Researcher: The target is the chaperone NapD from Rhodobacterales: MNNELHISSLLVRSNPARMAAVLDTIKSMPNAEISQTDPSGKIIVLFEADSDRAIGDALAKIQLLDGVASAALVFHQTCDAQELALQEGTPQ

The starting nanobody, numbered sequentially along its chain, is: EVQLVESGGGLVQPGGSLTLSCAASGSINDDWGLAWYRQAPGKKRELVAGIIEEDFTLYMDSVKGRFTISRDNAKNSVYLQMNSLRAEDTAVYYCAASDIASGLGYPYWGQGTLVTVSS

Predicted complex (target, then binder):
């Protein structure tokens, strides 16, 4: 059984005048977290998924949002989901 | 097409500092994402820090405040300044570069440089 967690960083380039609406929509998406923004309309989204397909689906949805000029995968890694759960439950 | 060469790893005491460097031999620019990953024995590779353009950075939580990523476009290089090193930072560190314009393409990887934090 493949119990991998995919953690991706997405770069979203938005129209600055529409960025607030874009942010609100992304915040409503499951497994998405806003990591960083700037006034030019750039947004870094951290997205967790159990597959490459889910990452692609999220990118496609974001690319279609009104006010979004582009969305692209920037960084991607896989982790053992069991290993991550152990780290979260054991403060050092 | 793009080759990445890491350097700067070594043996250091807990609390010490190291600077890792990564030189790229191909064309990279602001349209690329640059990152440092690490892989400890028996663990999967994990993202440590990333930089998009000159000032758009991200870090894993355990290194925030201790590590700083930077890039020098004129030298085609990316750096990782590591301060307040801990034993858990022991790993092989890899430089990675991703062409954002290609969409879901896989990043290019360096061969790695070993960082050992031990007393």
């Amino acid at each position: 059984m493949n119990n991998e967690l995919h953690i991706s960083s997405l770069l979203v380039r938005s129209n600055p005048a529409r960025m607030a609406a874009v942010l609100d929509t992304i915040k409503s998406m499951p497994n998405a977290e806003i990591s960083q923004t700037d006034p030019s309309g750039k947004i870094i989204v951290l997205f967790e998924a159990d597959s490459d397909r889910a990452i692609g689906d999220a990118l496609a949805k974001i690319q279609l949002l009104d006010g979004v000029a582009s969305a692209a995968l920037v960084f991607h890694q896989t982790c053992d989901a069991q290993e991550l759960a152990l780290q979260e439950g054991t403060p050092q | 097409e793009v080759q990445l060469v890491e350097s700067g790893g070594g043996l250091v005491q807990p609390g010490g500092s190291l600077t890792l460097s990564c030189a790229a031999s191909g064309s990279i620019n602001d349209d690329w994402g640059l990152a440092w990953y690490r892989q400890a024995p028996g663990k999967k590779r994990e993202l440590v820090a990333g930089i998009i353009e000159e000032d758009f950075t991200l870090y894993m939580d355990s290194v925030k405040g201790r590590f700083t990523i930077s890039r020098d476009n004129a030298k085609n290089s990316v750096y990782l300044q590591m301060n307040s090193l801990r034993a858990e930072d022991t790993a092989v560190y890899y430089c990675a570069a991703s062409d954002i314009a290609s969409g879901l393409g896989y990043p290019y990887w360096g061969q790695g440089t070993l960082v050992t934090v031990s007393s």

Modeller: All the structures and binding outcomes we discuss are computer predictions, and none is a measurement.

Researcher: The first candidate carries L104->D in CDR3. How does it fare?

Modeller: It is predicted to boost binding and becomes the reference, the design that edits build on and are compared with. Neither leucine nor aspartate holds a steady contact with the target here. Binder K44 picks up a contact with target T78, but that does not readily explain the gain.

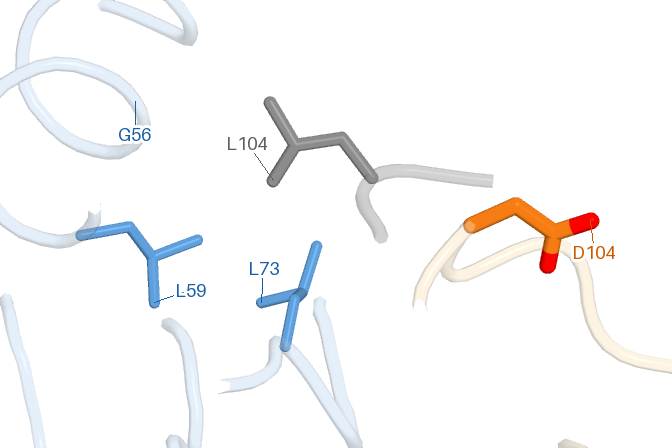
Binder edit L104->D with target G56, L59 and L73; close-ups show the old side chain in gray, the new one in orange and target residues in blue. Throughout, dashed lines are the polar contacts of just the one model drawn; the text goes by what most predictions agree on, which may be fewer bonds.

Researcher: What does D55->S in CDR2 do on top of that?

Modeller: It gives a predicted gain, so the reference now carries both edits. Aspartate and serine each only graze target Q36, which leaves the reason unclear.

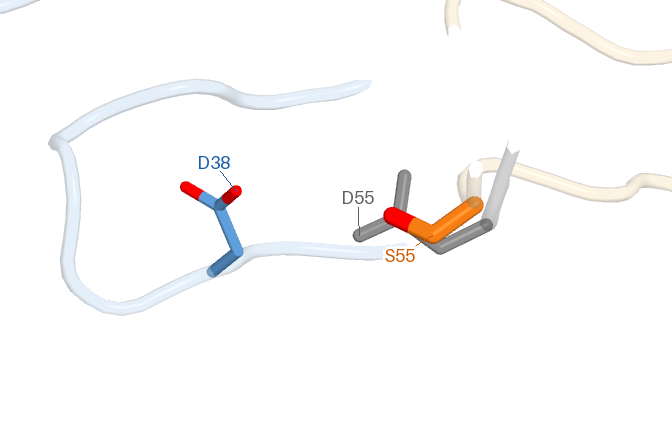
Binder edit D55->S, shown with target D38.

Researcher: And I52->E, in the same loop?

Modeller: That is a large predicted loss, and the reference stays. The binder's isoleucine rests against target V74 and F75, while the glutamate candidate cannot be placed on the target with confidence. Burying a charge against these hydrophobic side chains is probably too costly.

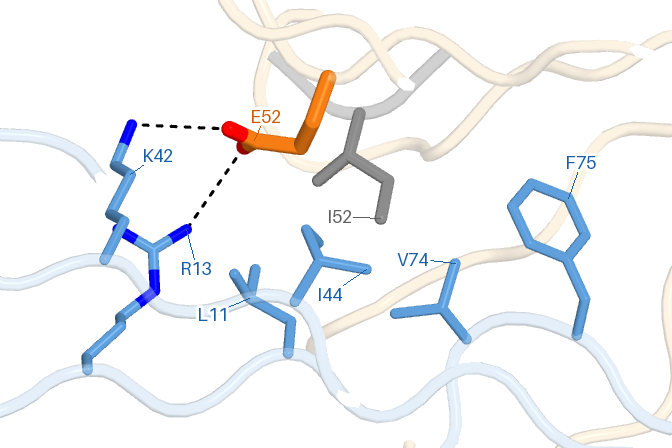
Binder edit I52->E among target L11, I44, V74 and F75.

Researcher: What happens with G105->V in CDR3?

Modeller: It is predicted to diminish binding, so glycine stays. The glycine has no stable target contact at this stage. Valine reaches target L73, but binder S98 loses its hydrogen bond to the backbone of target V74. A side chain here may shift the loop at a cost that outweighs the added packing.

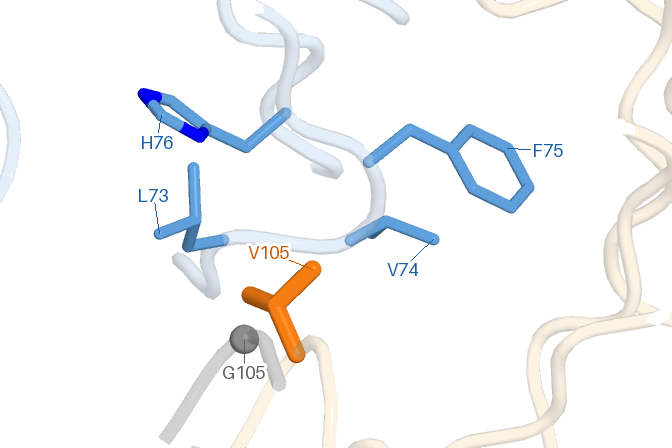
Binder edit G105->V beside target L73 through H76.

Researcher: How about I28->V/P107->L, in CDR1 and CDR3?

Modeller: The pair brings a predicted gain, and both edits enter the reference. Position 28 makes no lasting contact before or after. Proline 107 has none either, whereas leucine lies against target H76. Binder S98 also gains packing against target V74, and the backbone of binder G105 forms hydrogen bonds to target H76 and the backbone of target L73. Leucine plausibly helps CDR3 settle along this strand, although the candidate does not separate the two edits.

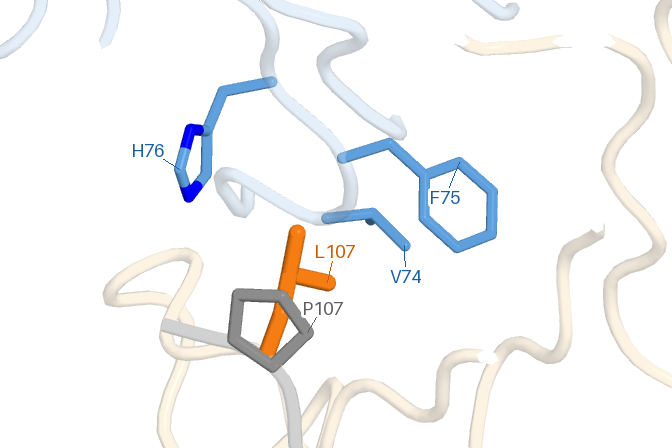
Binder edit P107->L with target V74, F75 and H76.

Researcher: What comes of F56->G/G105->R, in CDR2 and CDR3?

Modeller: They are predicted to diminish binding sharply, and neither is kept. Binder F56 covers target L11, Q36 through D38, and K42 through I44, a patch that glycine hardly reaches. Arginine forms a salt bridge with target D52 and meets target L73, but the backbone hydrogen bonds from binder G103 and position 105 disappear. Binder D61 also ends up near the like-charged target E33. Either edit could contribute to the loss.

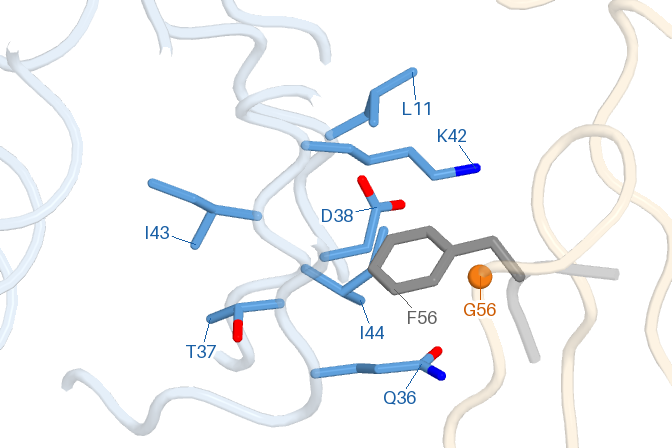
Binder edit F56->G with target L11, Q36, D38, K42 and I44.

Researcher: What about T57->A in CDR2?

Modeller: Predicted binding is essentially unchanged, and the reference keeps threonine. Both residues hydrogen-bond to target Q36 through their own backbone, which probably explains why the swap matters so little.

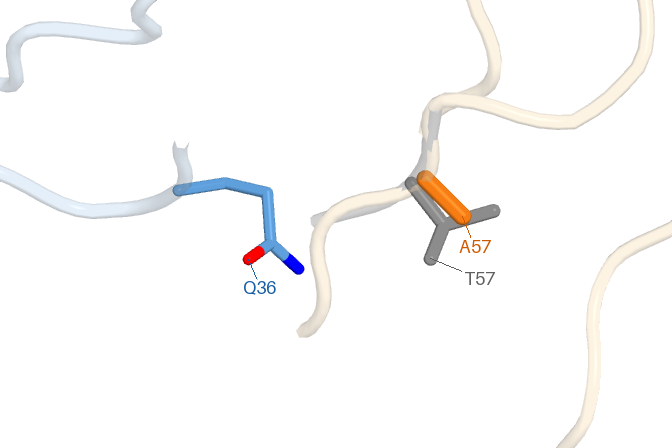
Binder edit T57->A next to target Q36.

Researcher: How does S98->Y in CDR3 turn out?

Modeller: The predicted loss is large, so serine remains. It hydrogen-bonds to the backbone of target V74 and fits against target V74 and F75. Tyrosine retains only the V74 packing, and binder G103 and G105 lose their backbone bonds to target L73. The ring seems too bulky to let the loop lie close to the strand.

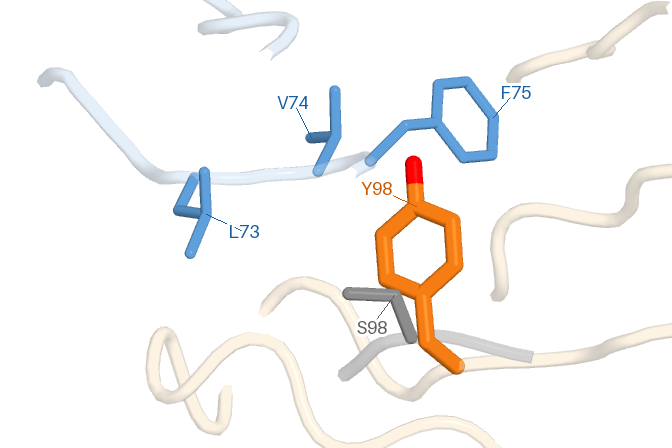
Binder edit S98->Y with target L73, V74 and F75.

Researcher: And L107->D?

Modeller: It is predicted to diminish binding greatly and is dropped. Leucine's packing against target H76 gives way to a glancing contact with target V74. Binder S98 loses its packing against that valine, and binder G103 and G105 no longer pair with the backbone of target L73. A short, charged side chain apparently cannot support the loop as leucine does.

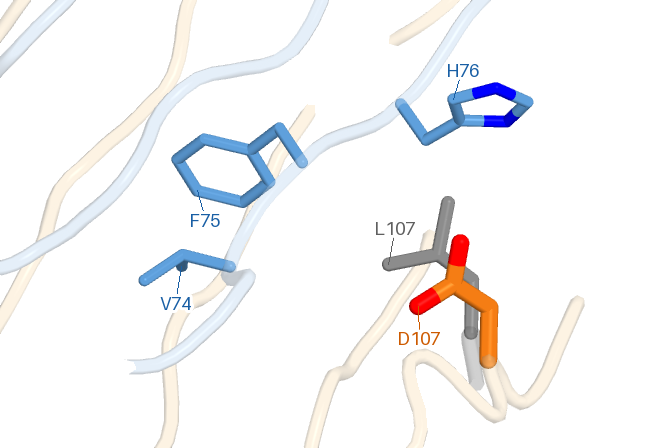
Binder edit L107->D near target V74, F75 and H76.

Researcher: What does G33->H/F56->L do, in CDR1 and CDR2?

Modeller: This candidate shows a predicted loss, leaving the reference as it is. Histidine presses against target V74 and F75, which glycine only brushes, while leucine covers less than phenylalanine, just target D38, K42 and I44. Binder S98 and I100 lose their packing against target V74, and I100 also comes away from target L11. Histidine may be crowding CDR3 out, but this pair alone cannot establish that.

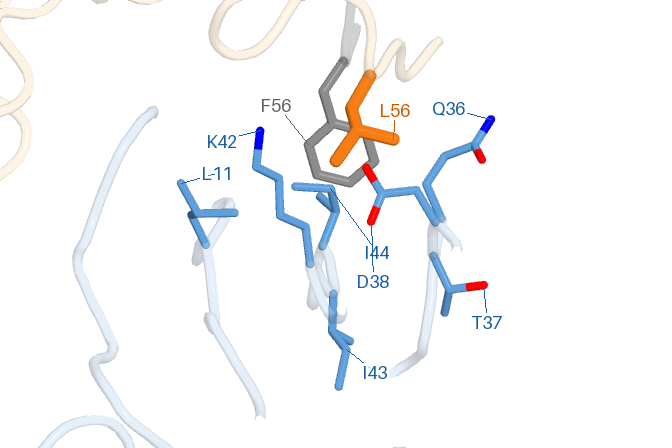
Binder edit F56->L, from the paired candidate, with target L11, D38, K42 and I44.

Researcher: What about F56->D by itself?

Modeller: Predicted binding holds about level, and phenylalanine stays. Aspartate gives up most of the ring's broad coverage, but still touches target I44 and adds a salt bridge with target K42. The charge pairing may compensate for the lost packing.

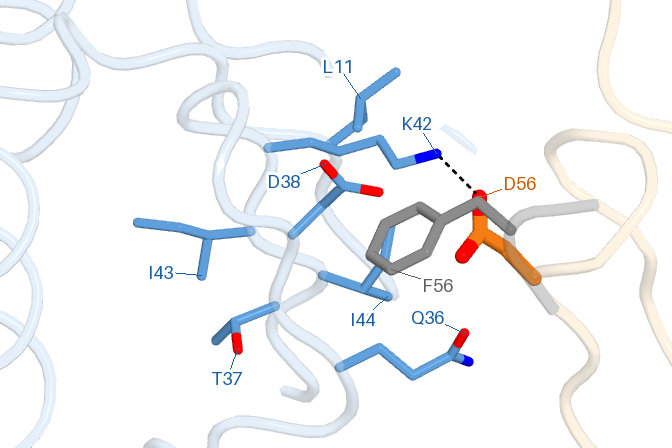
Binder edit F56->D with target Q36, D38, K42 and I44.

Researcher: And A35->Y in CDR1?

Modeller: A large predicted loss follows, so alanine is retained. Its methyl group sits against target F75, and with tyrosine no reliable bound arrangement emerges. The likely reason is that there is no room for another ring beside that phenylalanine.

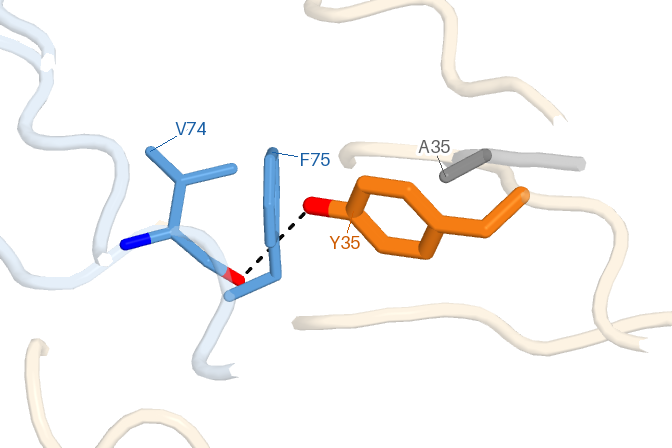
Binder edit A35->Y beside target V74 and F75.

Researcher: How does G105->L compare with the reference?

Modeller: It is predicted to diminish binding and is set aside. Leucine makes side-chain contact with target L73, but glycine's backbone hydrogen bonds to target L73 and H76 vanish, as does the bond from binder G103 to L73. Valine, arginine and leucine all reach L73 in candidates that lose CDR3 hydrogen bonds, which suggests that the loop's fit depends on glycine's small size or flexibility.

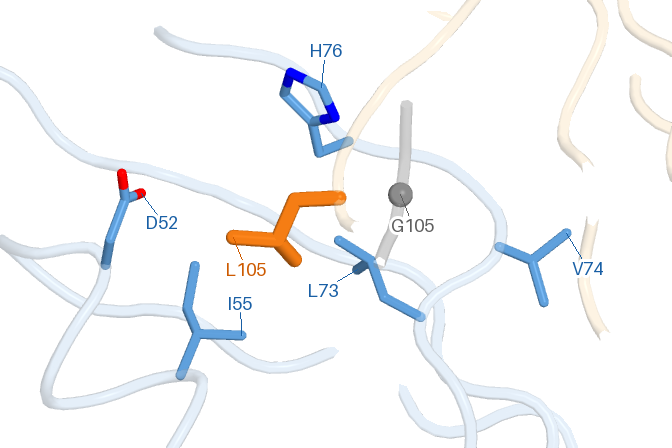
Binder edit G105->L with target D52, I55, L73, V74 and H76.

Researcher: What is the result of F56->I/L58->H, both in CDR2?

Modeller: It is a predicted loss, and neither edit carries forward. Isoleucine keeps only target K42 and I44 from the ring's contacts. Binder L58 nestles against target I44 and F75, whereas histidine merely skims target S35 and Q36. The salt bridge from binder E53 to target R13 also goes. Since position 56 tolerates aspartate, I suspect the loss of hydrophobic packing at 58, though that edit is not isolated.

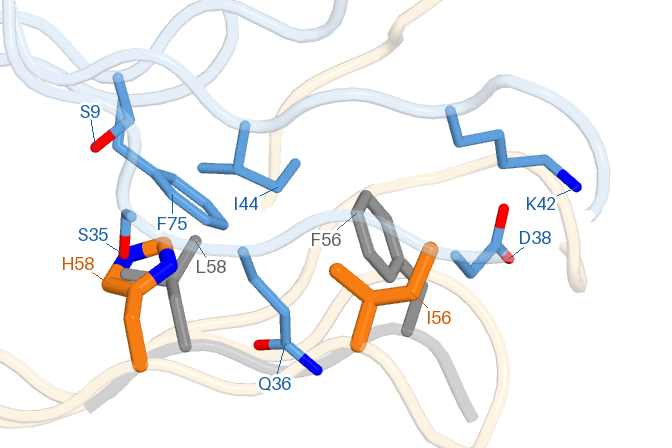
Binder edits F56->I/L58->H with target S35, Q36, K42, I44 and F75.

Researcher: And F56->L alone?

Modeller: There is no clear predicted change, so the reference stands. Leucine still reaches target Q36, D38, K42 and I44, and that smaller footprint appears sufficient. The earlier loss with G33->H/F56->L therefore points to the histidine, either by itself or in combination with leucine.

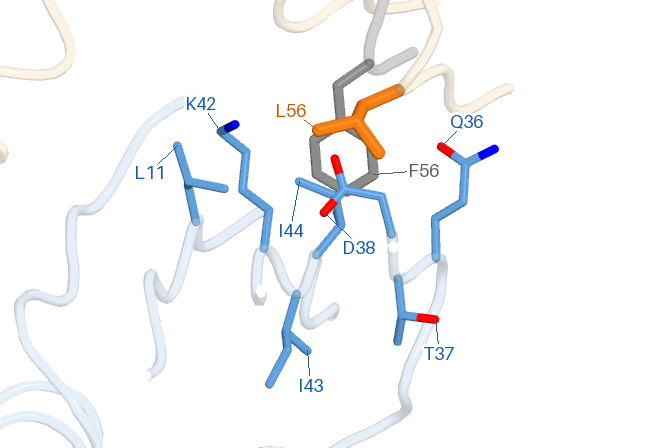
The single binder edit F56->L with target Q36, D38, K42 and I44.

Researcher: What does L107->Q do?

Modeller: Glutamine is predicted to diminish binding and is not adopted. It trades leucine's packing against target H76 for a hydrogen bond to that residue's backbone. The bond seems to be worth less than the nonpolar contact, perhaps because the amide must shed water to make it.

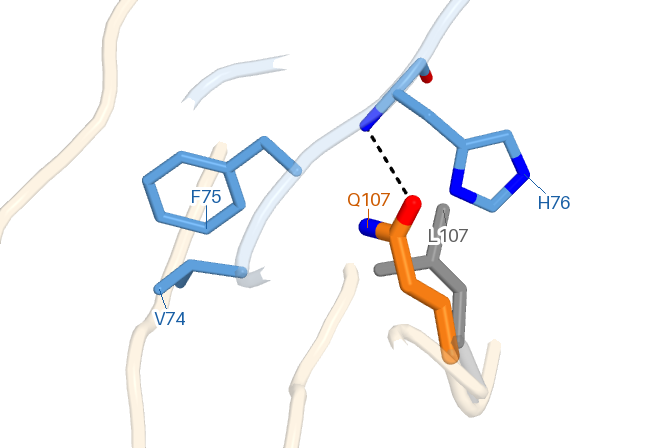
Binder edit L107->Q alongside target V74, F75 and H76.

Researcher: How about S98->I?

Modeller: That gives a predicted loss, and serine stays. Isoleucine preserves the packing against target V74 and F75 but has no hydroxyl to bond with the V74 backbone. Binder G103 and G105 also lose their bonds to target L73. Together with the tyrosine result, this suggests that the site suits a small hydrogen-bonding residue.

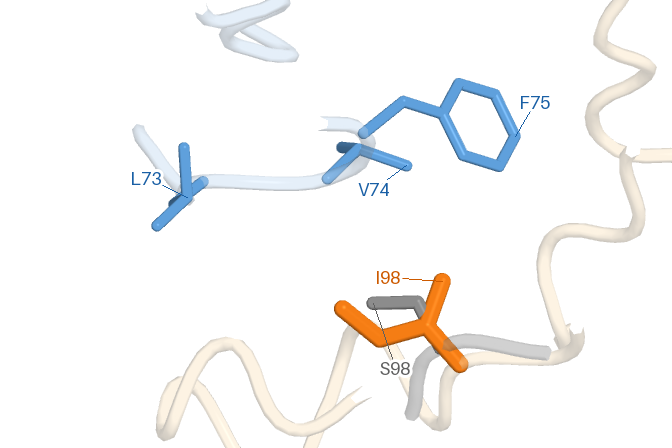
Binder edit S98->I near target L73, V74 and F75.

Researcher: And L107->V?

Modeller: It is predicted to diminish binding steeply, so leucine is kept. Valine lacks the contact with target H76 and only grazes target V74, while binder G105 loses its hydrogen bond to H76. Hydrophobicity alone seems insufficient. Short valine and aspartate both fare worse than the longer glutamine, so reach probably matters too.

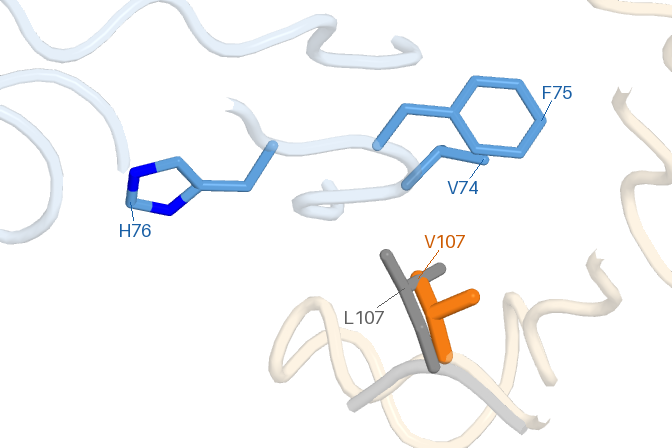
Binder edit L107->V with target V74, F75 and H76.

Researcher: Which design comes out best overall?

Modeller: The reference carrying I28->V/D55->S/L104->D/P107->L. It shows a large predicted gain over the start, and its interface is modelled with moderate confidence.

Its sequence is: EVQLVESGGGLVQPGGSLTLSCAASGSVNDDWGLAWYRQAPGKKRELVAGIIEESFTLYMDSVKGRFTISRDNAKNSVYLQMNSLRAEDTAVYYCAASDIASGDGYLYWGQGTLVTVSS

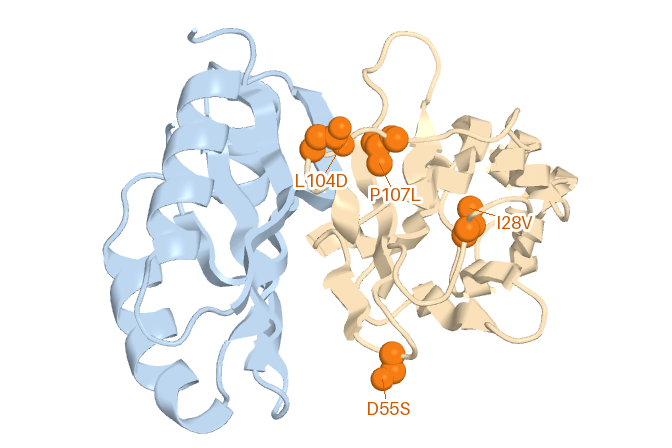
The whole final complex, with the target in pale blue, the binder in pale orange and side chains that differ from the start as orange spheres.

Researcher: So what does this target want from a binder?

Modeller: The predictions favor a close fit along the target strand from L73 to Q77. In CDR3, that means backbone hydrogen bonds from G103 and G105, a small hydroxyl-bearing residue at 98, and a nonpolar side chain at 107 long enough to reach target H76, as leucine is. Binder framework residues Y37 and L47 add hydrogen bonds to the same strand.

They also favor nonpolar cover over target L11, I44, V74 and F75, supplied by binder A35, L47, I52, L58 and I100, with binder E53 pairing with target R13 and K42 alongside. Binder position 56 is more forgiving than its many contacts suggest, accepting leucine or aspartate, and 57 accepts alanine. Serine at 55 and aspartate at 104 are favored for reasons the contacts do not reveal.

On the binder, the predictions argue against a negative charge at 52, bulk at 35, 98, 105 and probably 33, and a short or polar residue at 107. Above all, they disfavor new side-chain contacts that come at the expense of CDR3's hydrogen bonds to the target strand.